# Shaping a nanobody against a PilZ domain protein

We begin with a nanobody set against a PilZ domain-containing protein from Gammaproteobacteria. Every structure here is computed, and each verdict on binding comes from a prediction about the interface, not from a measurement.

Target: MTHNCSKEHDRELERHIINGDVDVYDSLRDMYVGRLVNIHTQGLMVMGDLSLEEDRLYTLDLHLPEPVNDQMVIHLGVDCLWTREADLAGKYWIGFSIIDASSQALQSIQALVERLGESY

Starting nanobody: QVQLVESGGGLVQPGGRLRLSCAASGFTSDIYSAQWYRQSPGTERELVAAIMILSGITDYGDSVKGRFTISRDNAKTTVYLEMNSLKPEDTATYYCSAVQGFTRYWGRGTQVTVSS

This is the structural model for those sequences.
């Protein structure tokens, strides 16, 4: 079953390369925010060590572990919708709405989402 | 070839007004945000105001909220900072910043001095 083994191996390798850690920075304040948890074209969630102020504008730089559409960084304008303390002290879940993104940034997000959606 | 040029700085008395302009050249319609920062000698640069170019959504540093207004023209090639009720502590070099693609660009700055 060469066809099935090749497909499974390619998907696992591609998922491993694409699904590496994505570090997220607030470029307005030069601060590390945390690690990307999930993303889609309308929003994202990050886990980090800082609580962020809700209803405040942030510009996020998402540092990719490998290029997507020849880009190593995705730049997003976002609004902080919510922050929730995780069960472990000092960790926070942070939810953002994407309010401004280039067509190129949206295409890179779509590529990430499609690759993550193949993770079964 | 992308350049940001600030203008409109100067000497003004406390309680006065100034309007700073940031003229962008070489930019495309893909600019996401523009900002004004300021820095006094011996201090770190601080964010004064930010605007998302497409949506027009704005935010401000706490020390200037209610006194300063960031805006853009309809062509989205010039960003403004309207400064009202100026105080001596607003004295600084003001820098325009904007992001295109993956690059942040900075202007050279314009001096604002608030003194009697």

Numbering runs sequentially along each chain, not by an antibody scheme. The binder's Gln35, Leu47 and Ala50 gather around the target's Leu28, whose backbone hydrogen-bonds to binder Tyr37. In CDR2, Met52 rests on target Leu57, Thr59 and Asp100, and Ser55 hydrogen-bonds to that aspartate. Binder Asp59 and Asp62 form salt bridges with target Arg56, while binder Tyr32 and Val99 lie against target His75. Each step makes replacements in the binder and is compared with the reference, the best design so far.

1. What happens with Gln35→Asn/Met52→Trp, in CDR1 and CDR2? The pair is predicted to diminish binding, so the start remains the reference. Gln35 lay against target Leu28, and Met52 against target Leu57, Thr59 and Asp100. The variant has no reliable pose, so a shorter amide and a bulkier ring are both only suspects.

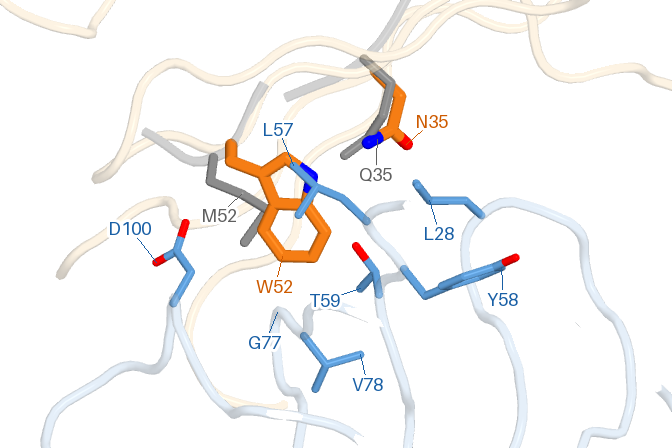
Gln35→Asn/Met52→Trp near target Leu28, Leu57, Thr59 and Asp100, with old side chains gray, new ones orange and target residues blue. Here and below, any dashes link polar atoms that lie close in one sampled model; the text follows the consensus of the predictions, so the two can differ.

2. How does Arg104→Ile, in CDR3, fare? It is computed to be unfavorable and is dropped. The arginine hydrogen-bonds to target Ser27, which an isoleucine side chain cannot do. That loss may matter, though the variant cannot be placed with confidence.

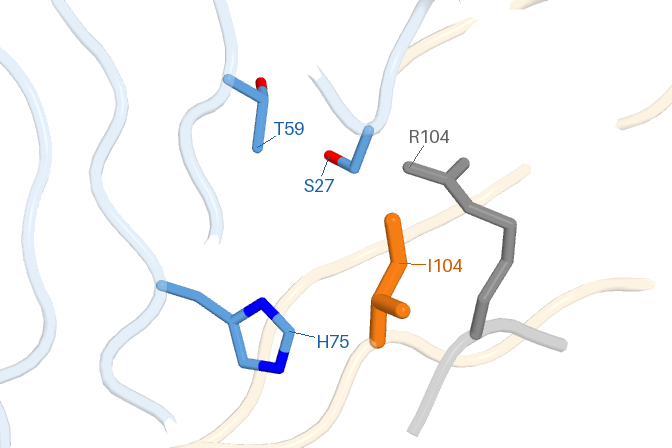
Arg104→Ile near target Ser27, Thr59 and His75.

3. What do we get from Tyr32→Glu/Ile57→Ser, in CDR1 and CDR2? Predicted binding is about unchanged, and the reference stands. Glu32 trades the ring's contacts with target His75 and Ala101 for a hydrogen bond to target Ser102, while Ser57 only grazes target Ile99, where isoleucine sat snugly. Binder Ser33 gains a hydrogen bond to target His75, and binder Asp59 a salt bridge to target Arg29. Polar gains perhaps offset lost packing.

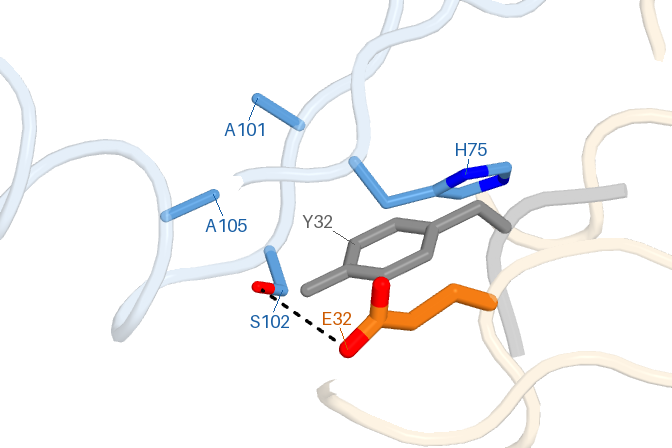
Tyr32→Glu near target His75, Ala101 and Ser102.

4. What about Gly101→Glu/Phe102→His, both in CDR3? Together they are predicted to boost binding, and they become the reference. Glycine merely brushed target His75, whereas glutamate reaches out to hydrogen-bond with target Ser102. His102 keeps the phenylalanine's contact with target Val73 but gives up target Gln71 and Gln104. The new bond is a plausible cause, though neither replacement is tested alone.

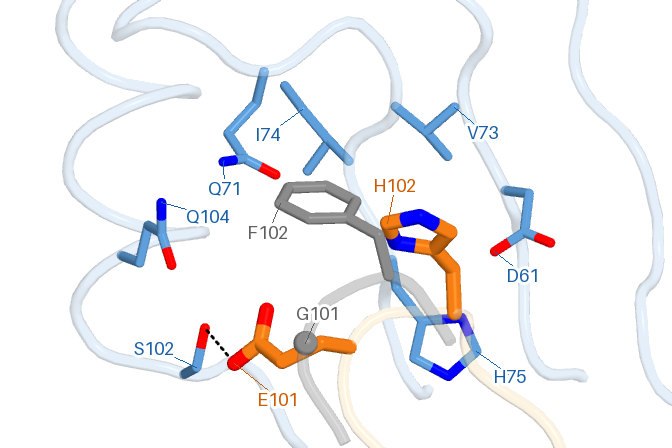
Gly101→Glu/Phe102→His near target Gln71, Val73, His75 and Ser102.

5. Where does Leu54→Arg/His102→Phe, in CDR2 and CDR3, take us? It is computed to be strongly unfavorable and is set aside. Leu54 skimmed target Asp100, and His102 leaned on target Val73. We might expect arginine to pair with the aspartate, but no dependable pose emerges to show this or to separate the two replacements.

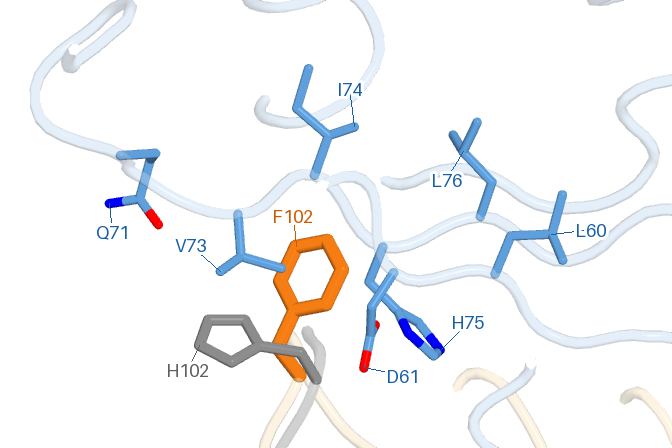
His102→Phe, overlaid on the earlier design's pose, near target Gln71, Val73 and His75.

6. What follows from Ser33→Gly/Arg104→Tyr, in CDR1 and CDR3? Predicted binding diminishes sharply, and we keep the reference. Ser33 had only a light contact with target Thr59, while Arg104 hydrogen-bonded to the backbone of target Ser27. Glycine may loosen CDR1, or tyrosine may fail to reproduce that bond, but the variant's placement is too uncertain to tell.

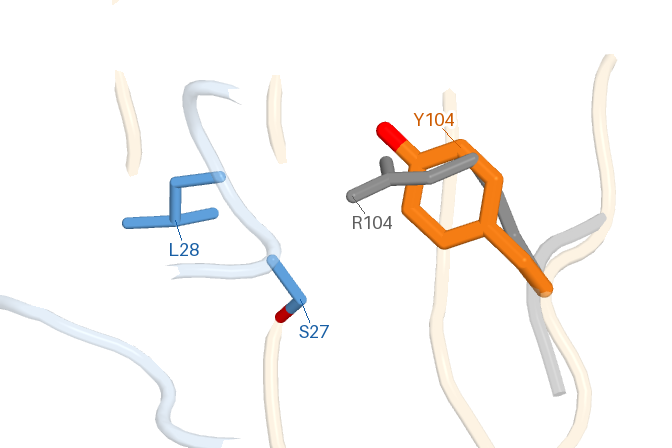
Arg104→Tyr, overlaid on the earlier design's pose, near target Ser27 and Leu28.

7. How does the target receive Leu54→Phe/Glu101→Ser, in CDR2 and CDR3? The combination is computed to be unfavorable and goes no further. Phenylalanine grazes target Asp100 just as leucine did. Serine loses the glutamate's hydrogen bond to target Ser102 and only brushes target His75, suggesting that reach matters here, although the phenylalanine could share the blame.

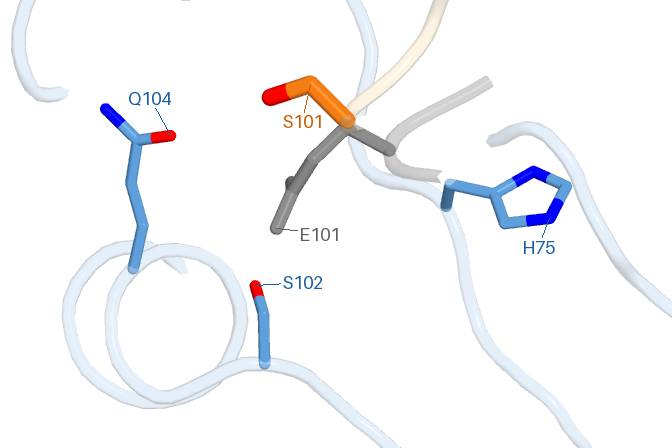
Glu101→Ser near target His75, Ser102 and Gln104.

8. What comes of Met52→Trp/Ser55→Tyr, both in CDR2? They are predicted to diminish binding greatly and are discarded. Met52 nestled against target Leu57, Gly77 and Asp100, with Ser55 at the edge of target Ile99 and Asp100. As in step 1, a variant carrying Trp52 finds no trustworthy pose. Large rings may crowd this surface, but tryptophan has a partner both times.

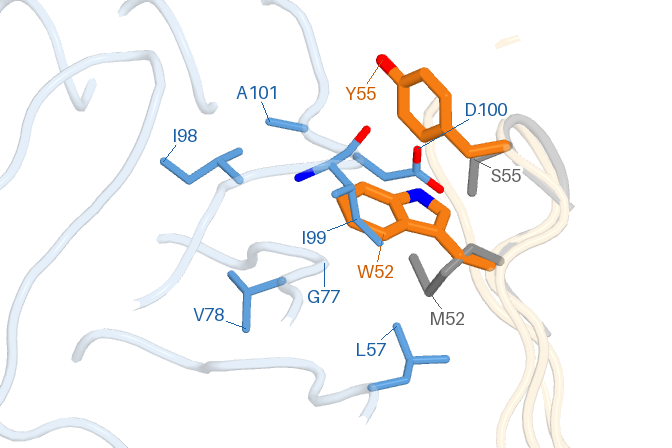
Met52→Trp/Ser55→Tyr, overlaid on the earlier design's pose, near target Leu57, Gly77, Ile99 and Asp100.

9. What does Ala50→Thr do in CDR2? This replacement is computed to be favorable and joins the reference. Alanine touched target Leu28, while threonine settles against target Leu57. Binder Met52 now reaches target Ile99, and binder Leu54 rests on target Asp100 with a backbone hydrogen bond. A little extra volume seems to seat the whole loop better.

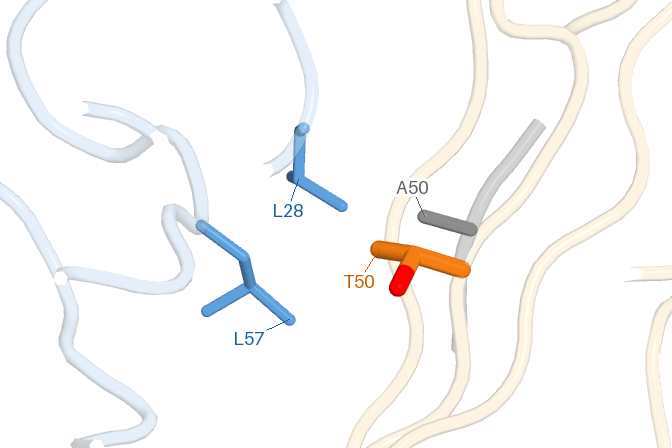
Ala50→Thr near target Leu28 and Leu57.

10. And Ser33→Gly/Ile53→Val, in CDR1 and CDR2? The pair is computed to be highly unfavorable, leaving the reference as it was. Ser33 only skimmed target Thr59 and His75, and Ile53 target Asp100, so lost contacts hardly explain it, and the variant has no credible pose. Gly33 also appeared in step 6, which casts suspicion on added backbone flexibility.

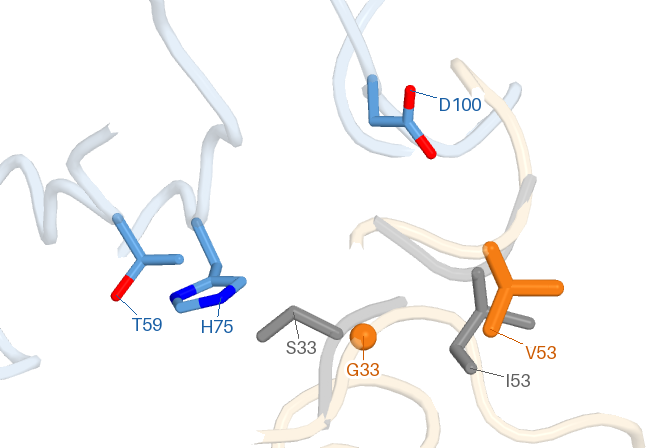
Ser33→Gly/Ile53→Val, overlaid on the earlier design's pose, near target Thr59, His75 and Asp100.

11. What is the effect of Leu54→Met in CDR2? It is computed to be roughly neutral, so leucine stays. Methionine loses the close packing on target Asp100 but preserves the backbone hydrogen bond to it, which may be the more important contact.

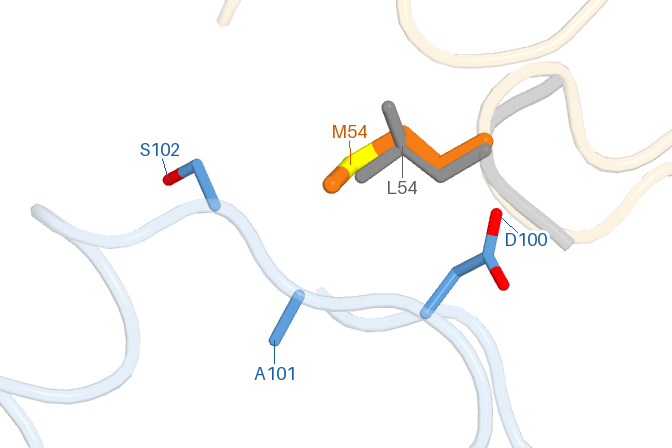
Leu54→Met near target Asp100, Ala101 and Ser102.

12. And what of Leu54→Val, at the same position? Valine is predicted to diminish binding and is not kept. Both the packing and the backbone hydrogen bond to target Asp100 fade to a glancing contact. Valine branches next to the backbone, unlike leucine or methionine, and may shift the loop away from that bond.

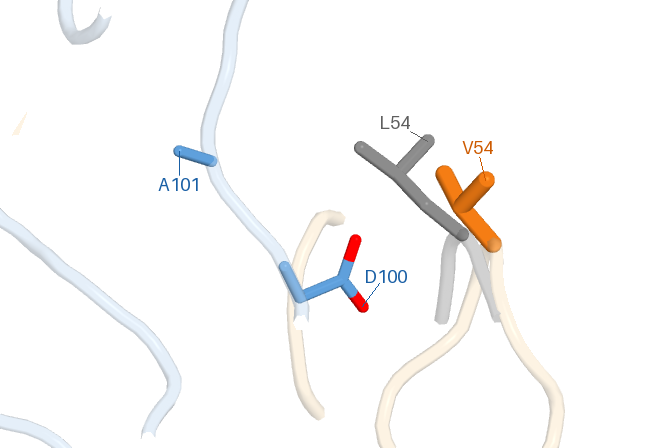
Leu54→Val near target Asp100 and Ala101.

13. How does Tyr32→Phe/Ile53→Thr, in CDR1 and CDR2, turn out? It is predicted to boost binding, giving us a new reference. Tyrosine lay on target His75 and Ser102, whereas phenylalanine spreads across target His75, Leu76, Gly77, Asp100 and Ala101. Thr53 grazes target Asp100 as isoleucine did. Shedding the hydroxyl may let the ring settle deeper, though the threonine's share is unknown.

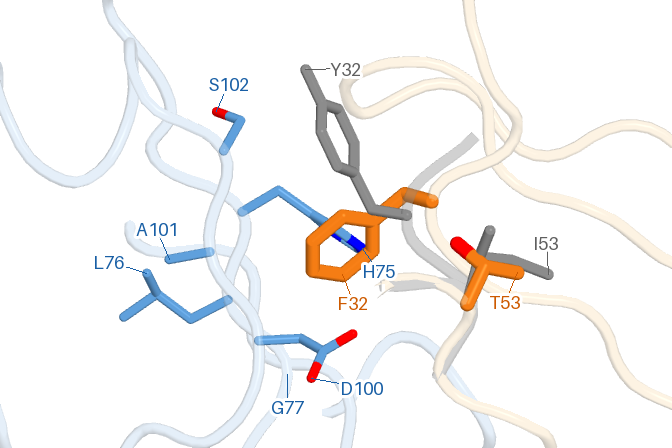
Tyr32→Phe/Ile53→Thr near target His75, Leu76, Gly77, Asp100 and Ala101.

14. What happens if we restore two starting residues with Phe32→Tyr/Glu101→Gly? The reversal is computed to be unfavorable, and the reference holds. Tyr32 keeps no lasting contact where phenylalanine covered the patch around target His75. Glu101 by now only brushes that histidine, as glycine does, so the ring is the likelier cause.

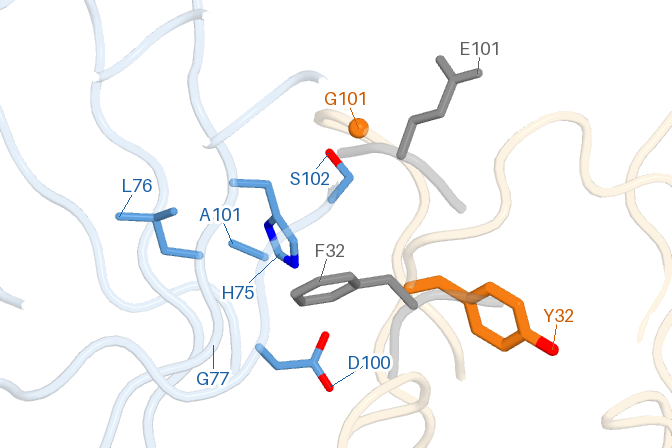
Phe32→Tyr/Glu101→Gly near target His75, Gly77, Ala101 and Ser102.

15. What should we expect of Phe32→Val/Val99→Pro, in CDR1 and CDR3? Binding is predicted to diminish steeply, and both are dropped. Val32 retains target His75 and Leu76 but misses Gly77, Asp100 and Ala101. Pro99 loses the valine's hold on target His75, and binder His102 comes off it too. Uncovering that histidine probably outweighs a new backbone hydrogen bond from binder Thr53 to target Asp100.

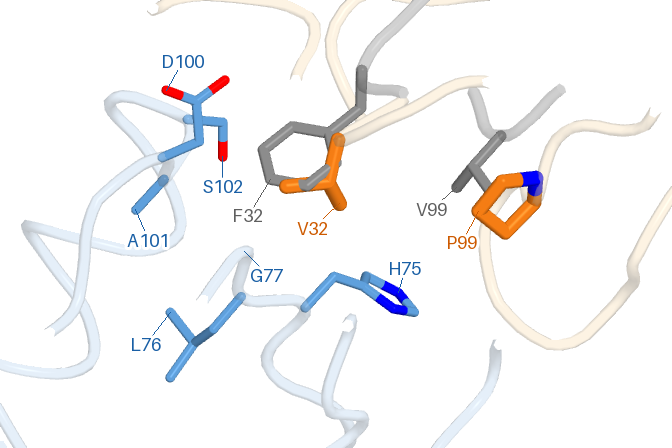
Phe32→Val/Val99→Pro near target His75, Leu76, Gly77 and Asp100.

16. What does an added methyl group do in Ser55→Thr, in CDR2? It is computed to be unfavorable, so serine remains. Threonine keeps the backbone and side-chain hydrogen bonds to target Asp100 and even packs against it, yet binder Phe32 loses target Ala101. The methyl may nudge the interface, but the contacts explain this only weakly.

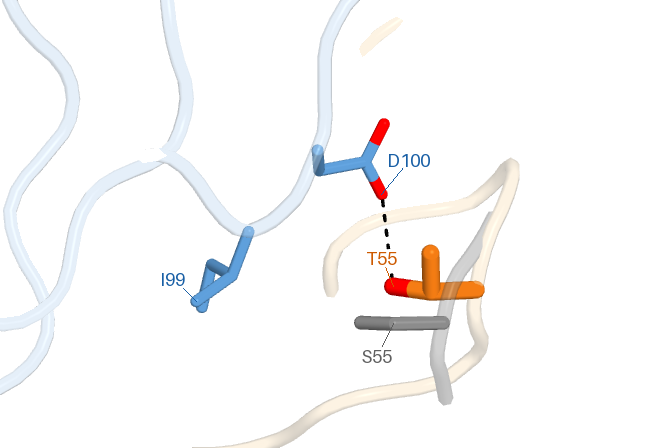
Ser55→Thr near target Ile99 and Asp100.

17. Where does Asp59→Val, in CDR2, leave us? Predicted binding diminishes drastically, and the aspartate stays. It forms a salt bridge with target Arg56, hydrogen-bonds to the backbone of target Leu57 and rests against that leucine. Valine's side chain can make neither polar contact, and no convincing pose remains, so this position looks like an anchor.

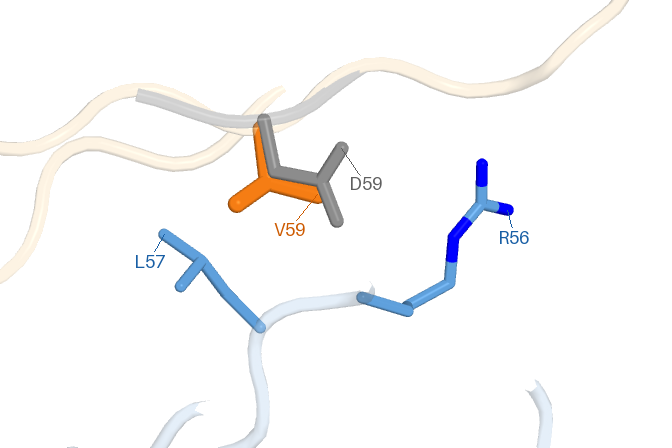
Asp59→Val, overlaid on the earlier design's pose, near target Arg56 and Leu57.

18. What results from Phe32→Ser/Arg104→Leu, in CDR1 and CDR3? The prediction shows little change in binding, and the reference is retained. Ser32 exchanges the ring's broad packing for a hydrogen bond to target His75, which may compensate, while binder Thr50 shifts from target Leu57 to Leu28. Arg104 has already lost its bond to target Ser27 and only skims the surface, perhaps explaining why leucine can stand in.

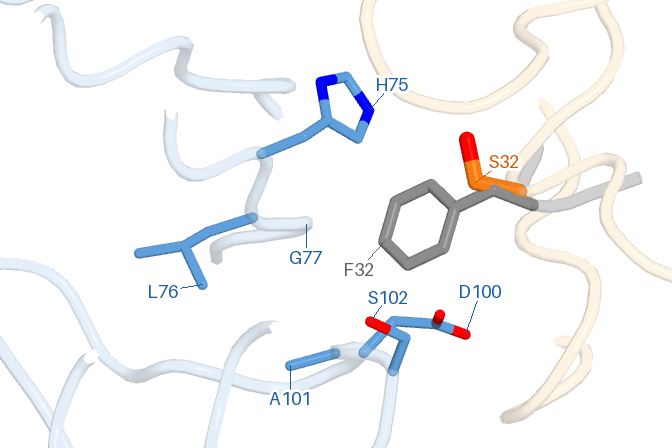
Phe32→Ser near target His75, Leu76, Gly77 and Asp100.

19. How does Ser55→Leu/Thr58→Ser, within CDR2, work out? It is computed to be very unfavorable and is not adopted. Ser55 hydrogen-bonded to target Asp100 through both backbone and side chain, while Thr58 just grazed target Leu57. With no secure pose, we can only infer that leucine's bulk and missing hydroxyl are the greater problem.

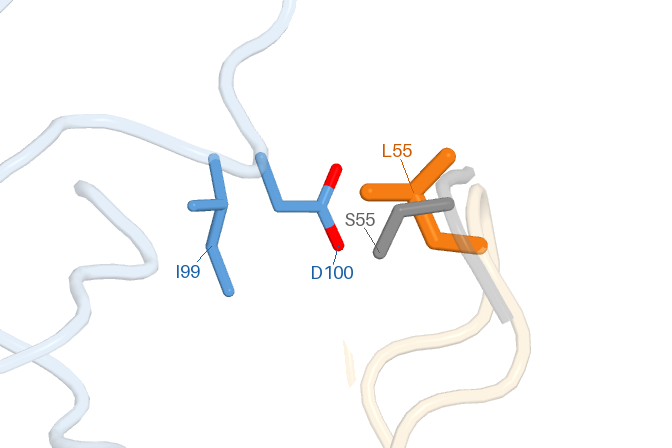
Ser55→Leu near target Ile99 and Asp100.

The best design is the reference from step 13, carrying Tyr32→Phe/Ala50→Thr/Ile53→Thr/Gly101→Glu/Phe102→His. Its interface is modelled with confidence, and it is predicted to bind far better than the start.

Final nanobody: QVQLVESGGGLVQPGGRLRLSCAASGFTSDIFSAQWYRQSPGTERELVATIMTLSGITDYGDSVKGRFTISRDNAKTTVYLEMNSLKPEDTATYYCSAVQEHTRYWGRGTQVTVSS

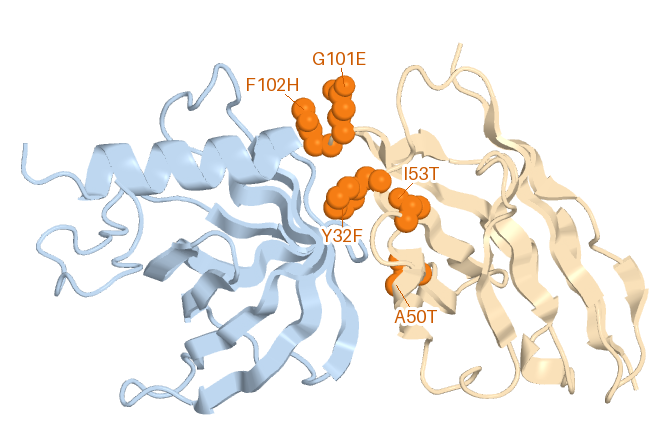
The whole final complex, with the target pale blue, the binder pale orange and side chains that differ from the start as orange spheres.

So what does this target want? The predictions favor an aspartate at binder position 59, facing target Arg56 and the Leu57 backbone, with binder Asp62 alongside. At target Asp100 they favor a small serine at binder position 55 and a leucine or methionine at 54 that preserves the backbone hydrogen bond. Binder Thr50 and Met52 cover target Leu57, while binder Gln35, Tyr37 and Leu47 surround target Leu28. Around target His75, they favor binder Phe32, Val99 and His102, though a hydrogen-bonding serine at 32 is tolerated in combination with Leu104.

The predictions disfavor Val54, Thr55 and Val59 in the binder, each tested alone, and likewise Ile104 in the starting design, where the arginine still bonds to target Ser27. Gly33, Trp52, Pro99 and bulky residues at 55 also look best avoided, though that evidence comes only from paired replacements.